The binder covered a mixed surface on its target, a pyridoxamine 5'-phosphate oxidase N-terminal domain-containing protein. Strands and helices there presented aromatic and aliphatic side chains, along with several positively charged ones.

Target sequence: MSDIDAIRRATYISLTTYRKDGTPVATPVWQVPRADGAVLVVTPADSWKVKRIRNNDSVTVAVCTVRGRTAPDAAVLPGTARLLDEAGTADAQKLLGKKYVTSRIGNGFLKILRVRKKPNIGIEITL

Starting design, a minibinder of 65 residues: PSAREILAMAEGLYPFVSQFLLPDPGDPKDEAKMSDKDRARNRRIARIMDTILTTAERLVAIAEQ

Folding the sequences together gives this model.
């Protein structure tokens, strides 16, 4: 199984983005594979990883646990991140809902907790 | 529902609370400007989700002994 296939089968990937000074920042995210080979991530549009990608679109990805732990021998793959427009983000959110059917339960939880609504943005990662 | 199904449901909340459960560190200068209220809220939500995930993981461990 190729390293790319491992990323595309993962529930969680550790997405590394870079500060202006080159400092790596890794955060665990859900990945959703798209049929054309891209890996999609949906995240709050005001998050720091989005700001970092706007400045530097070079990223790395590795399979991780929900809490972001990677195996010592996990492959780390370089990629290029692109921030999706409104239509691309909607498509990414739709694919995420198909892969993680329980995401509908999460909407109810946010309403109960009175979490402020935040707009999301899709990230397209080309490996 | 089985312990594995409970864990899968807990993990399904991740994309909707990820901004609170899995902190996204910013530039240190910008983080110094974050309000105390926002930091406290983020910590509280992260703690709730971590508790839910830990509980579900323990249920799986017990069921699969």

The binder met this surface with three helices and the loop after the first. Each design made one swap in the reference, the highest-ranking sequence up to that point. All structures and binding effects described here were predicted by computation, and none was measured in a laboratory.

## Design 1: D27→E

The binder's loop residue D27, which only grazed target R19 and W48, was lengthened to glutamate. Predicted affinity was much higher, and this design became the reference. E27 lay against target R19 and the binder shifted, bringing its F16 onto target F109 and I112 and letting its Q19 hydrogen-bond to the backbone of target W30. The longer acid probably reached the arginine more easily, and the repositioned first helix may have added to the gain.

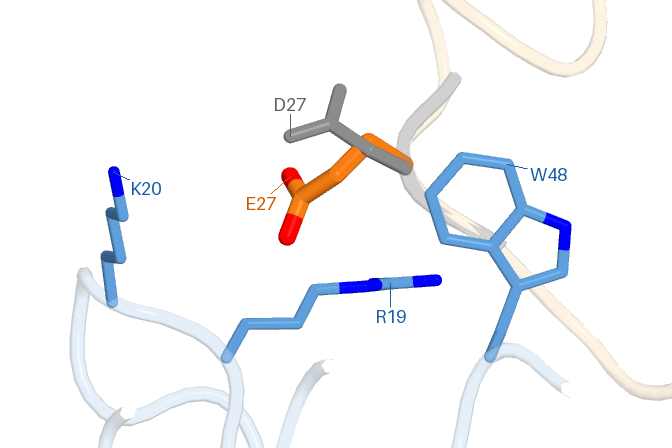
The D27→E swap, with the old side chain in gray, the new one in orange, and target R19, K20 and W48 in blue. Each close-up shows one of several predicted models, with close polar atoms joined by dashes; the discussion ignores those that don't recur across predictions.

## Design 2: E27→N

Binder E27, resting on target R19, was replaced by asparagine. The design ranked far lower and was dropped. No reliable binding arrangement emerged, so its contacts were unknown. Being shorter and uncharged, asparagine was presumably a poorer partner for the arginine.

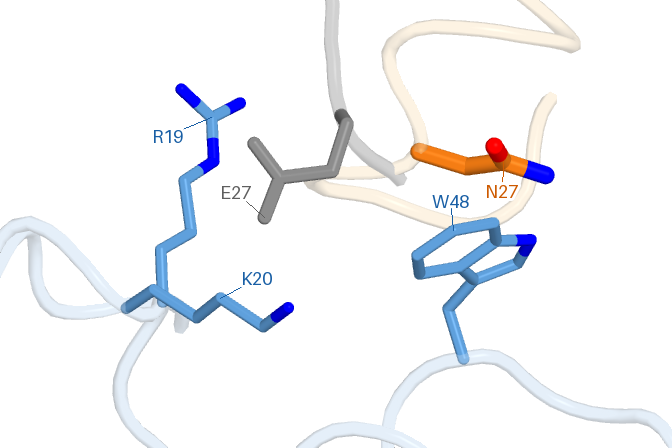
E27→N beside target R19, K20 and W48.

## Design 3: D30→L

In the binder's second helix, D30 lay against target W48 and was changed to leucine. The swap was predicted to destabilize the complex strongly and was not kept. Leucine still touched the tryptophan, but binder Q19 lost its hydrogen bond to target W30, and binder D24 left target S47. These losses may have outweighed new contacts from binder E11 and E27.

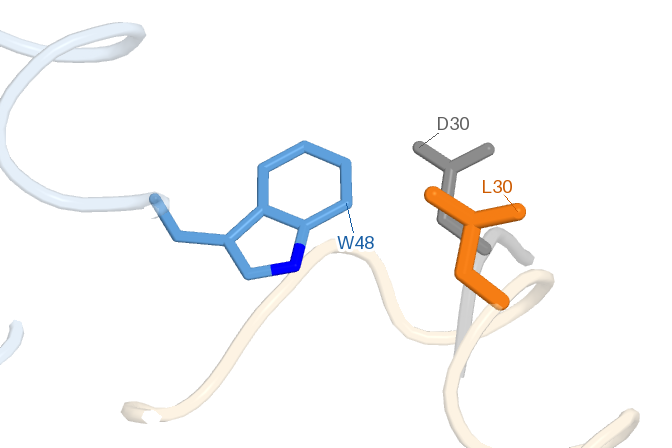
D30→L next to target W48.

## Design 4: F20→L

Leucine replaced F20 of the binder's first helix, whose ring sat among target V42, T43, P44, L113 and N120. By the model, this design was far less likely to bind, and the reference stood. The binder could not be placed with confidence. Leucine was probably too small to fill the space occupied by the flat ring.

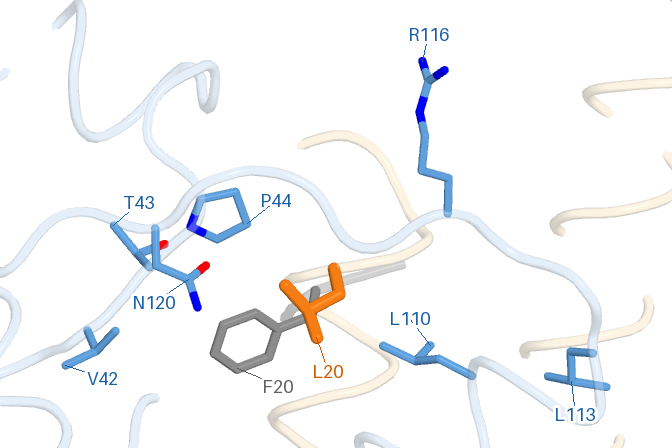
F20→L among target V42, T43, P44, L113 and N120.

## Design 5: P25→Y

Binder P25, which touched target V25 and hydrogen-bonded through its backbone to target R52, became tyrosine. Predicted affinity was much lower, so proline stayed. The backbone bond survived, but the valine contact did not. Proline's compact ring likely both fitted the valine and restrained the loop.

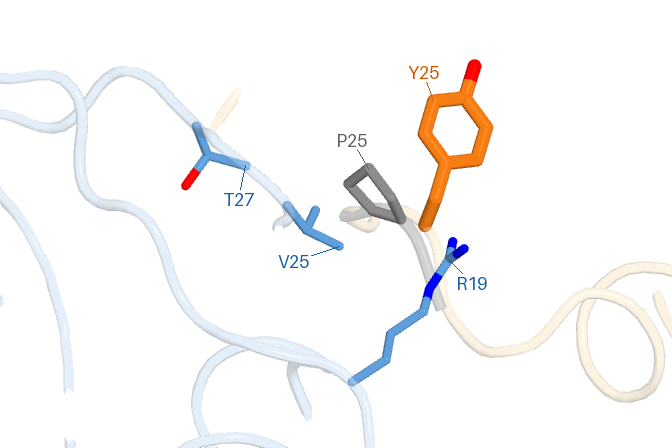
P25→Y with target R19, V25 and T27.

## Design 6: L21→I

L21 in the binder's first helix leaned on target R116 and was exchanged for isoleucine. The design ranked higher and became the reference, now carrying L21→I/D27→E. I21 made no consistent target contact in this structure, while binder P25 gained one with target T27. Branching closer to the backbone may have adjusted the neighboring loop, making the benefit indirect.

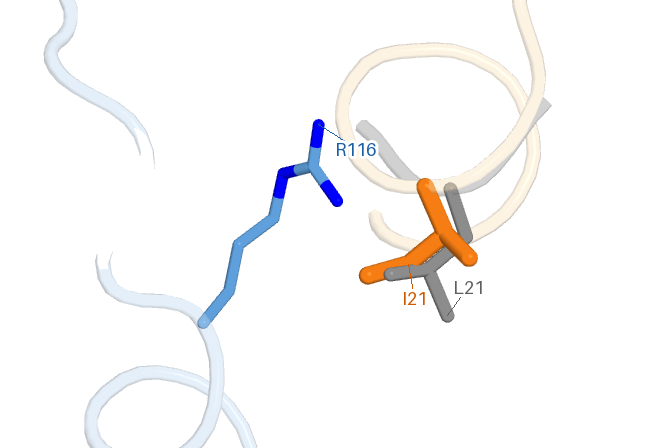
L21→I near target R116.

## Design 7: L53→E

On the binder's third helix, L53 lay along target R67 and was swapped for glutamate. The result ranked far below the reference and was discarded. The model gave no dependable structure of the complex. Binder D50 and E57 already paired with that arginine, so another acid may have crowded like charges together while removing nonpolar packing.

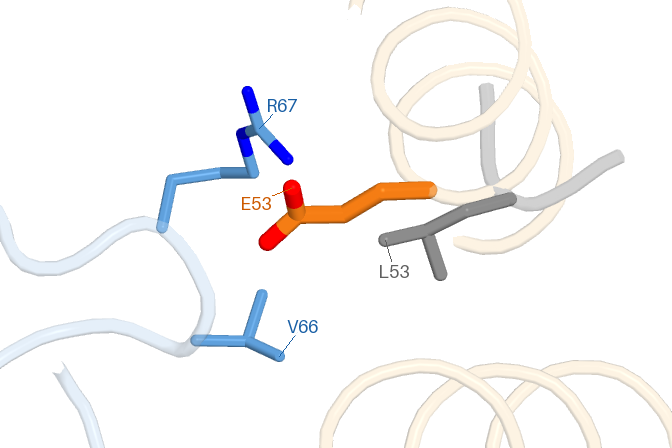
L53→E with target V66 and R67.

## Design 8: E11→Q

Binder E11, whose backbone hydrogen-bonded to target Y12, was changed to neutral glutamine. Predicted affinity was about the same, and the reference was retained. The bond persisted, although binder P25 lost touch with target T27. A contact made by the backbone plausibly had little need of the side chain's charge.

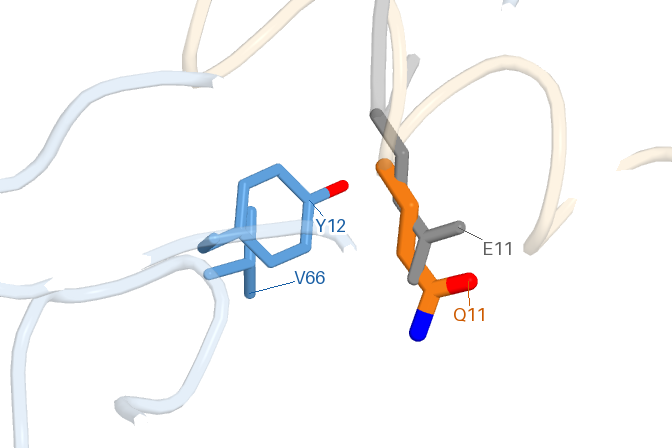
E11→Q beside target Y12 and V66.

## Design 9: D30→F

Phenylalanine took the place of binder D30 against target W48. The swap was predicted to destabilize the complex and was set aside. F30 kept that contact and binder E27 also reached the tryptophan, but binder Q19 parted from target P28. As with leucine, a nonpolar side chain brought no advantage, perhaps because aspartate helped organize the start of the second helix.

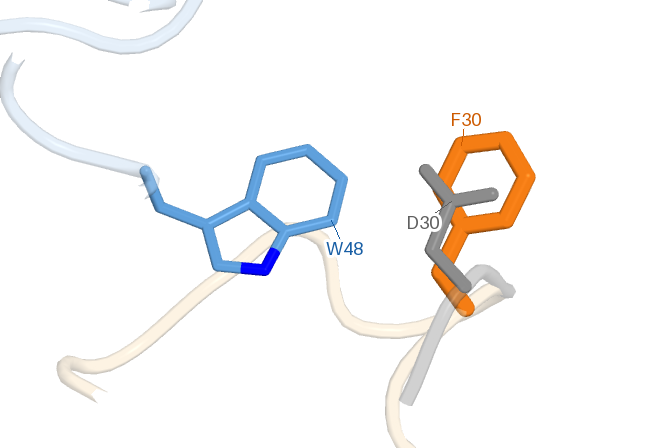
D30→F alongside target W48.

## Design 10: E27→D

Binder E27, which in the current reference both touched target R19 and formed a salt bridge with it, was returned to aspartate. The model judged this design much less likely to bind, and glutamate remained. D27 preserved both interactions, yet binder Q19 lost contact with target P28 and binder D24 with target S47. Reaching the arginine with a shorter side chain may have pulled other parts of the interface out of position.

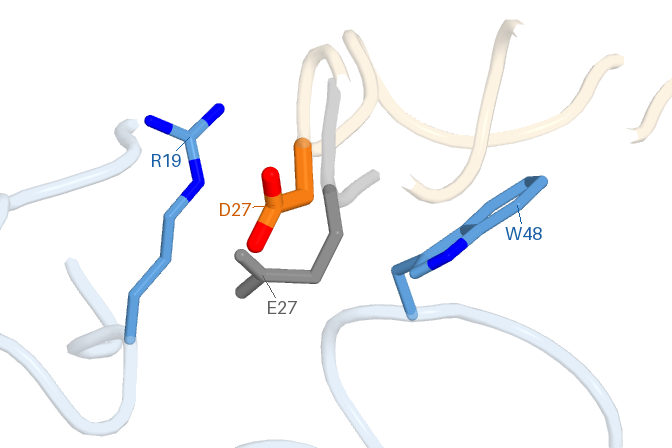
E27→D with target R19 and W48.

## Design 11: G26→E

The binder's G26, hydrogen-bonded through its backbone to target R19, was replaced by glutamate. Predicted affinity fell sharply, and the swap was rejected. The binder's placement was too uncertain to yield contacts. Although an acid could complement the nearby arginines, the loop probably depended on glycine's small size or unusual backbone angles.

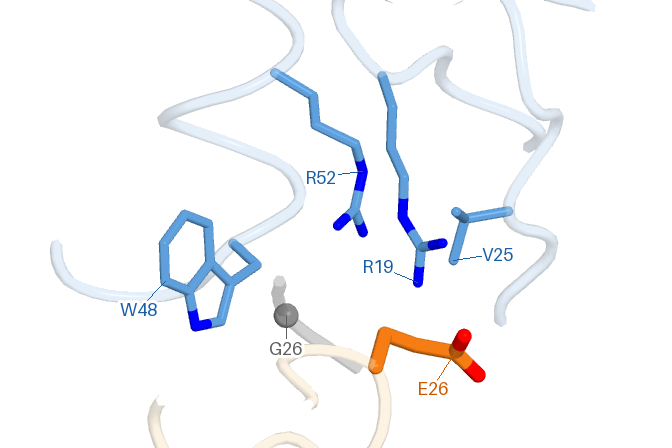
G26→E amid target R19, V25, W48 and R52.

## Design 12: E57→D

E57 of the binder's third helix, salt-bridged to target R67, was shortened to aspartate. This design ranked far lower and was not carried forward. D57 had no consistent partner on the target. Binder Q19 gained a hydrogen bond to the backbone of target V42, but packing on target T27 and P28 was lost. The shorter acid apparently could not span the gap to the arginine.

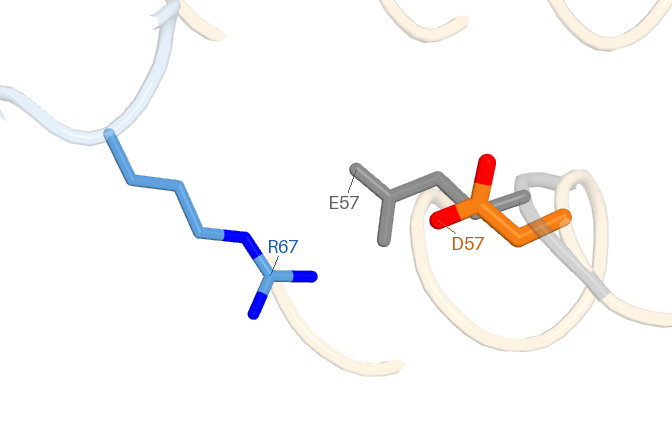
E57→D near target R67.

## Design 13: D24→E

Glutamate replaced binder D24, which touched target S47, W48 and K49, hydrogen-bonded to the backbone of the latter two, and formed salt bridges with target K49 and R52. A large destabilization of the complex was predicted, so aspartate stayed. E24 made all the same interactions, which therefore did not explain the drop. Its extra length may have displaced the binder, whose E27 met target W48 while its Q19 and P25 left target P28 and T27, respectively.

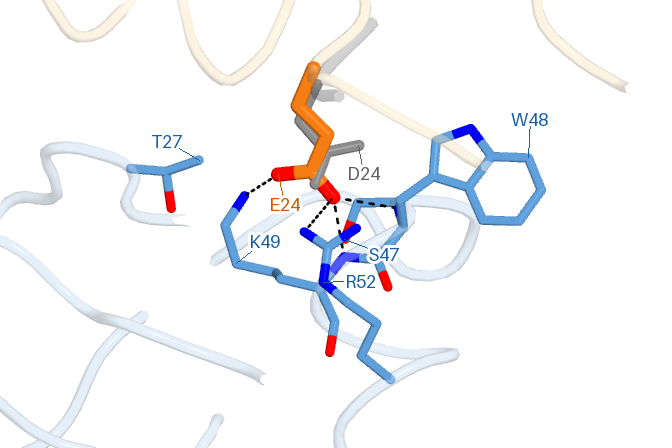
D24→E with target T27, S47, W48, K49 and R52.

## Design 14: P15→Q

Within the binder's first helix, P15 rested on target Y12, W30 and V66 and was changed to glutamine. The swap was predicted to stabilize the complex greatly, and it joined the reference. Q15 kept the two aromatic contacts, gave up the valine and hydrogen-bonded to the backbone of target P28. Binder Q19 traded its contact with target P28 for a bond to the backbone of target V42, while binder E11 lost its bond to target Y12 and met target V66. Removing a proline may have let the helix settle, with a flexible side chain following the target's strand.

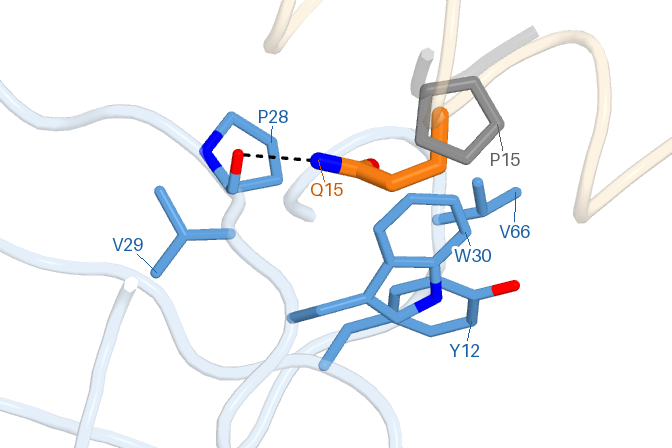
P15→Q among target Y12, P28, V29, W30 and V66.

## Design 15: Q15→F

Binder Q15, touching target Y12 and W30 and bonded to the backbone of target P28, became phenylalanine. The design was less likely to bind, by the model, and glutamine was kept. The ring contacted target Y12, V29, W30 and V66 but could not form the hydrogen bond. Its bulk probably displaced binder Q19, which bonded to the target backbone at P28 instead of W30 and V42.

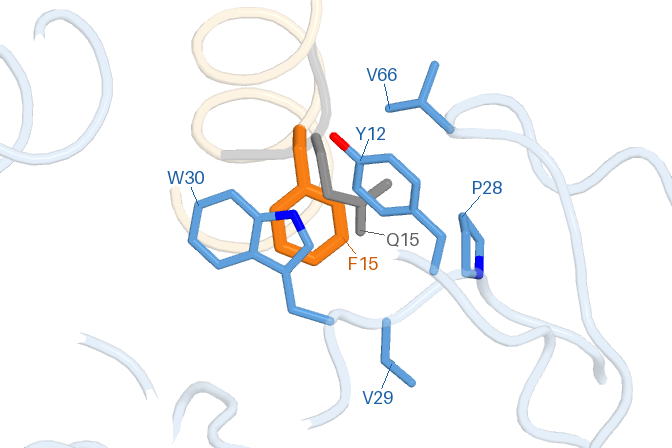
Q15→F with target Y12, P28, V29, W30 and V66.

## Design 16: M9→L

M9 in the binder's first helix contacted target I105 and was swapped for leucine. The ranking was essentially unchanged, leaving the reference in place. L9 met the same isoleucine, suggesting that either medium-sized nonpolar side chain suited this patch.

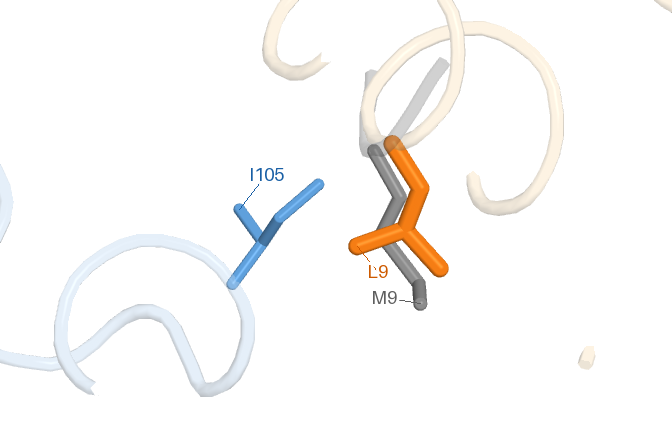
M9→L next to target I105.

## Design 17: Q15→M

Methionine replaced binder Q15, the partner of target Y12, W30 and the P28 backbone. Predicted affinity stayed about level, and the swap was not adopted. M15 lacked the hydrogen bond but lay against target Y12, P28, V29, W30 and V66. Binder E11 gained a bond to target Y12, and binder Q19 kept its bonds. The added contacts may have offset the loss, implying that a flexible, unbranched shape mattered more here than polarity.

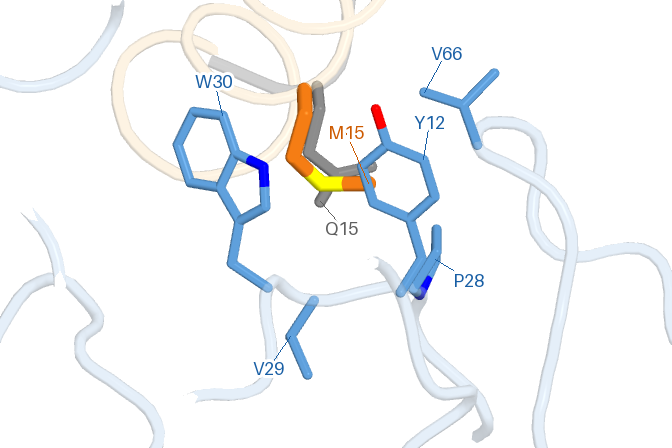
Q15→M beside target Y12, P28, V29, W30 and V66.

## Design 18: D24→W

Binder D24, with its network of contacts to target S47, W48, K49 and R52, was exchanged for tryptophan. The design ranked far lower, and the reference held. W24 touched only target T27, while binder Q19 lost contacts with target V29 and W30. Binder I21 also left target R116, which it touched in the reference. The large neutral ring presumably could not stand in for the acid's hydrogen bonds and salt bridges.

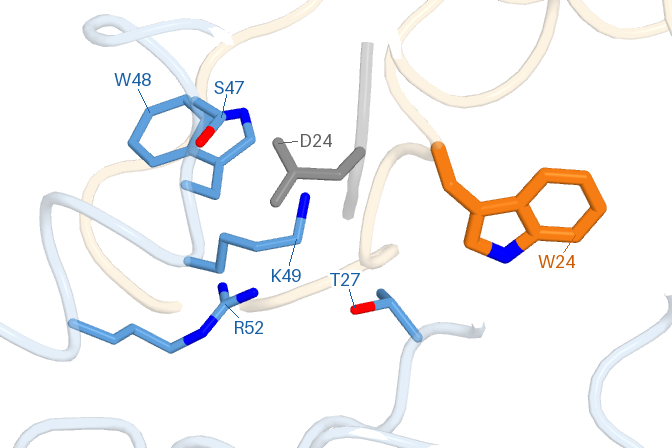
D24→W with target T27, S47, W48, K49 and R52.

## The final design and the target's preferences

Design 14, carrying P15→Q/L21→I/D27→E, was the best overall. It ranked far higher than the starting design, and its interface was modelled with confidence.

Final sequence: PSAREILAMAEGLYQFVSQFILPDPGEPKDEAKMSDKDRARNRRIARIMDTILTTAERLVAIAEQ

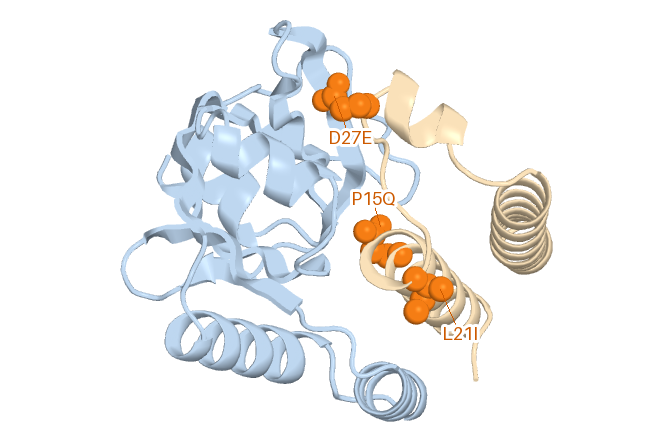
The whole final complex, with the target in pale blue, the binder in pale orange and the side chains changed by P15→Q/L21→I/D27→E as orange spheres.

The predictions favored a first helix that covered the target's nonpolar surface and hydrogen-bonded to its strands. Binder F16 and F20 supplied aromatic packing, and Q19 bonded to the target backbone. Binder position 15 did best with flexible glutamine or methionine, and position 21 with isoleucine over leucine. Positions 9 and 11 tolerated conservative swaps.

Against the target's basic residues, the predictions favored acids of particular lengths: aspartate at binder position 24 for target K49 and R52, glutamate at 27 for target R19, and glutamate at 57 for target R67. They also favored keeping binder P25, G26, D30 and L53. The changes to avoid, by the model, were resizing or neutralizing the acids as tried here, adding glutamate at 26 or 53, shrinking F20 to leucine, placing a large nonpolar group at 30, and putting an aromatic ring at 15, 24 or 25.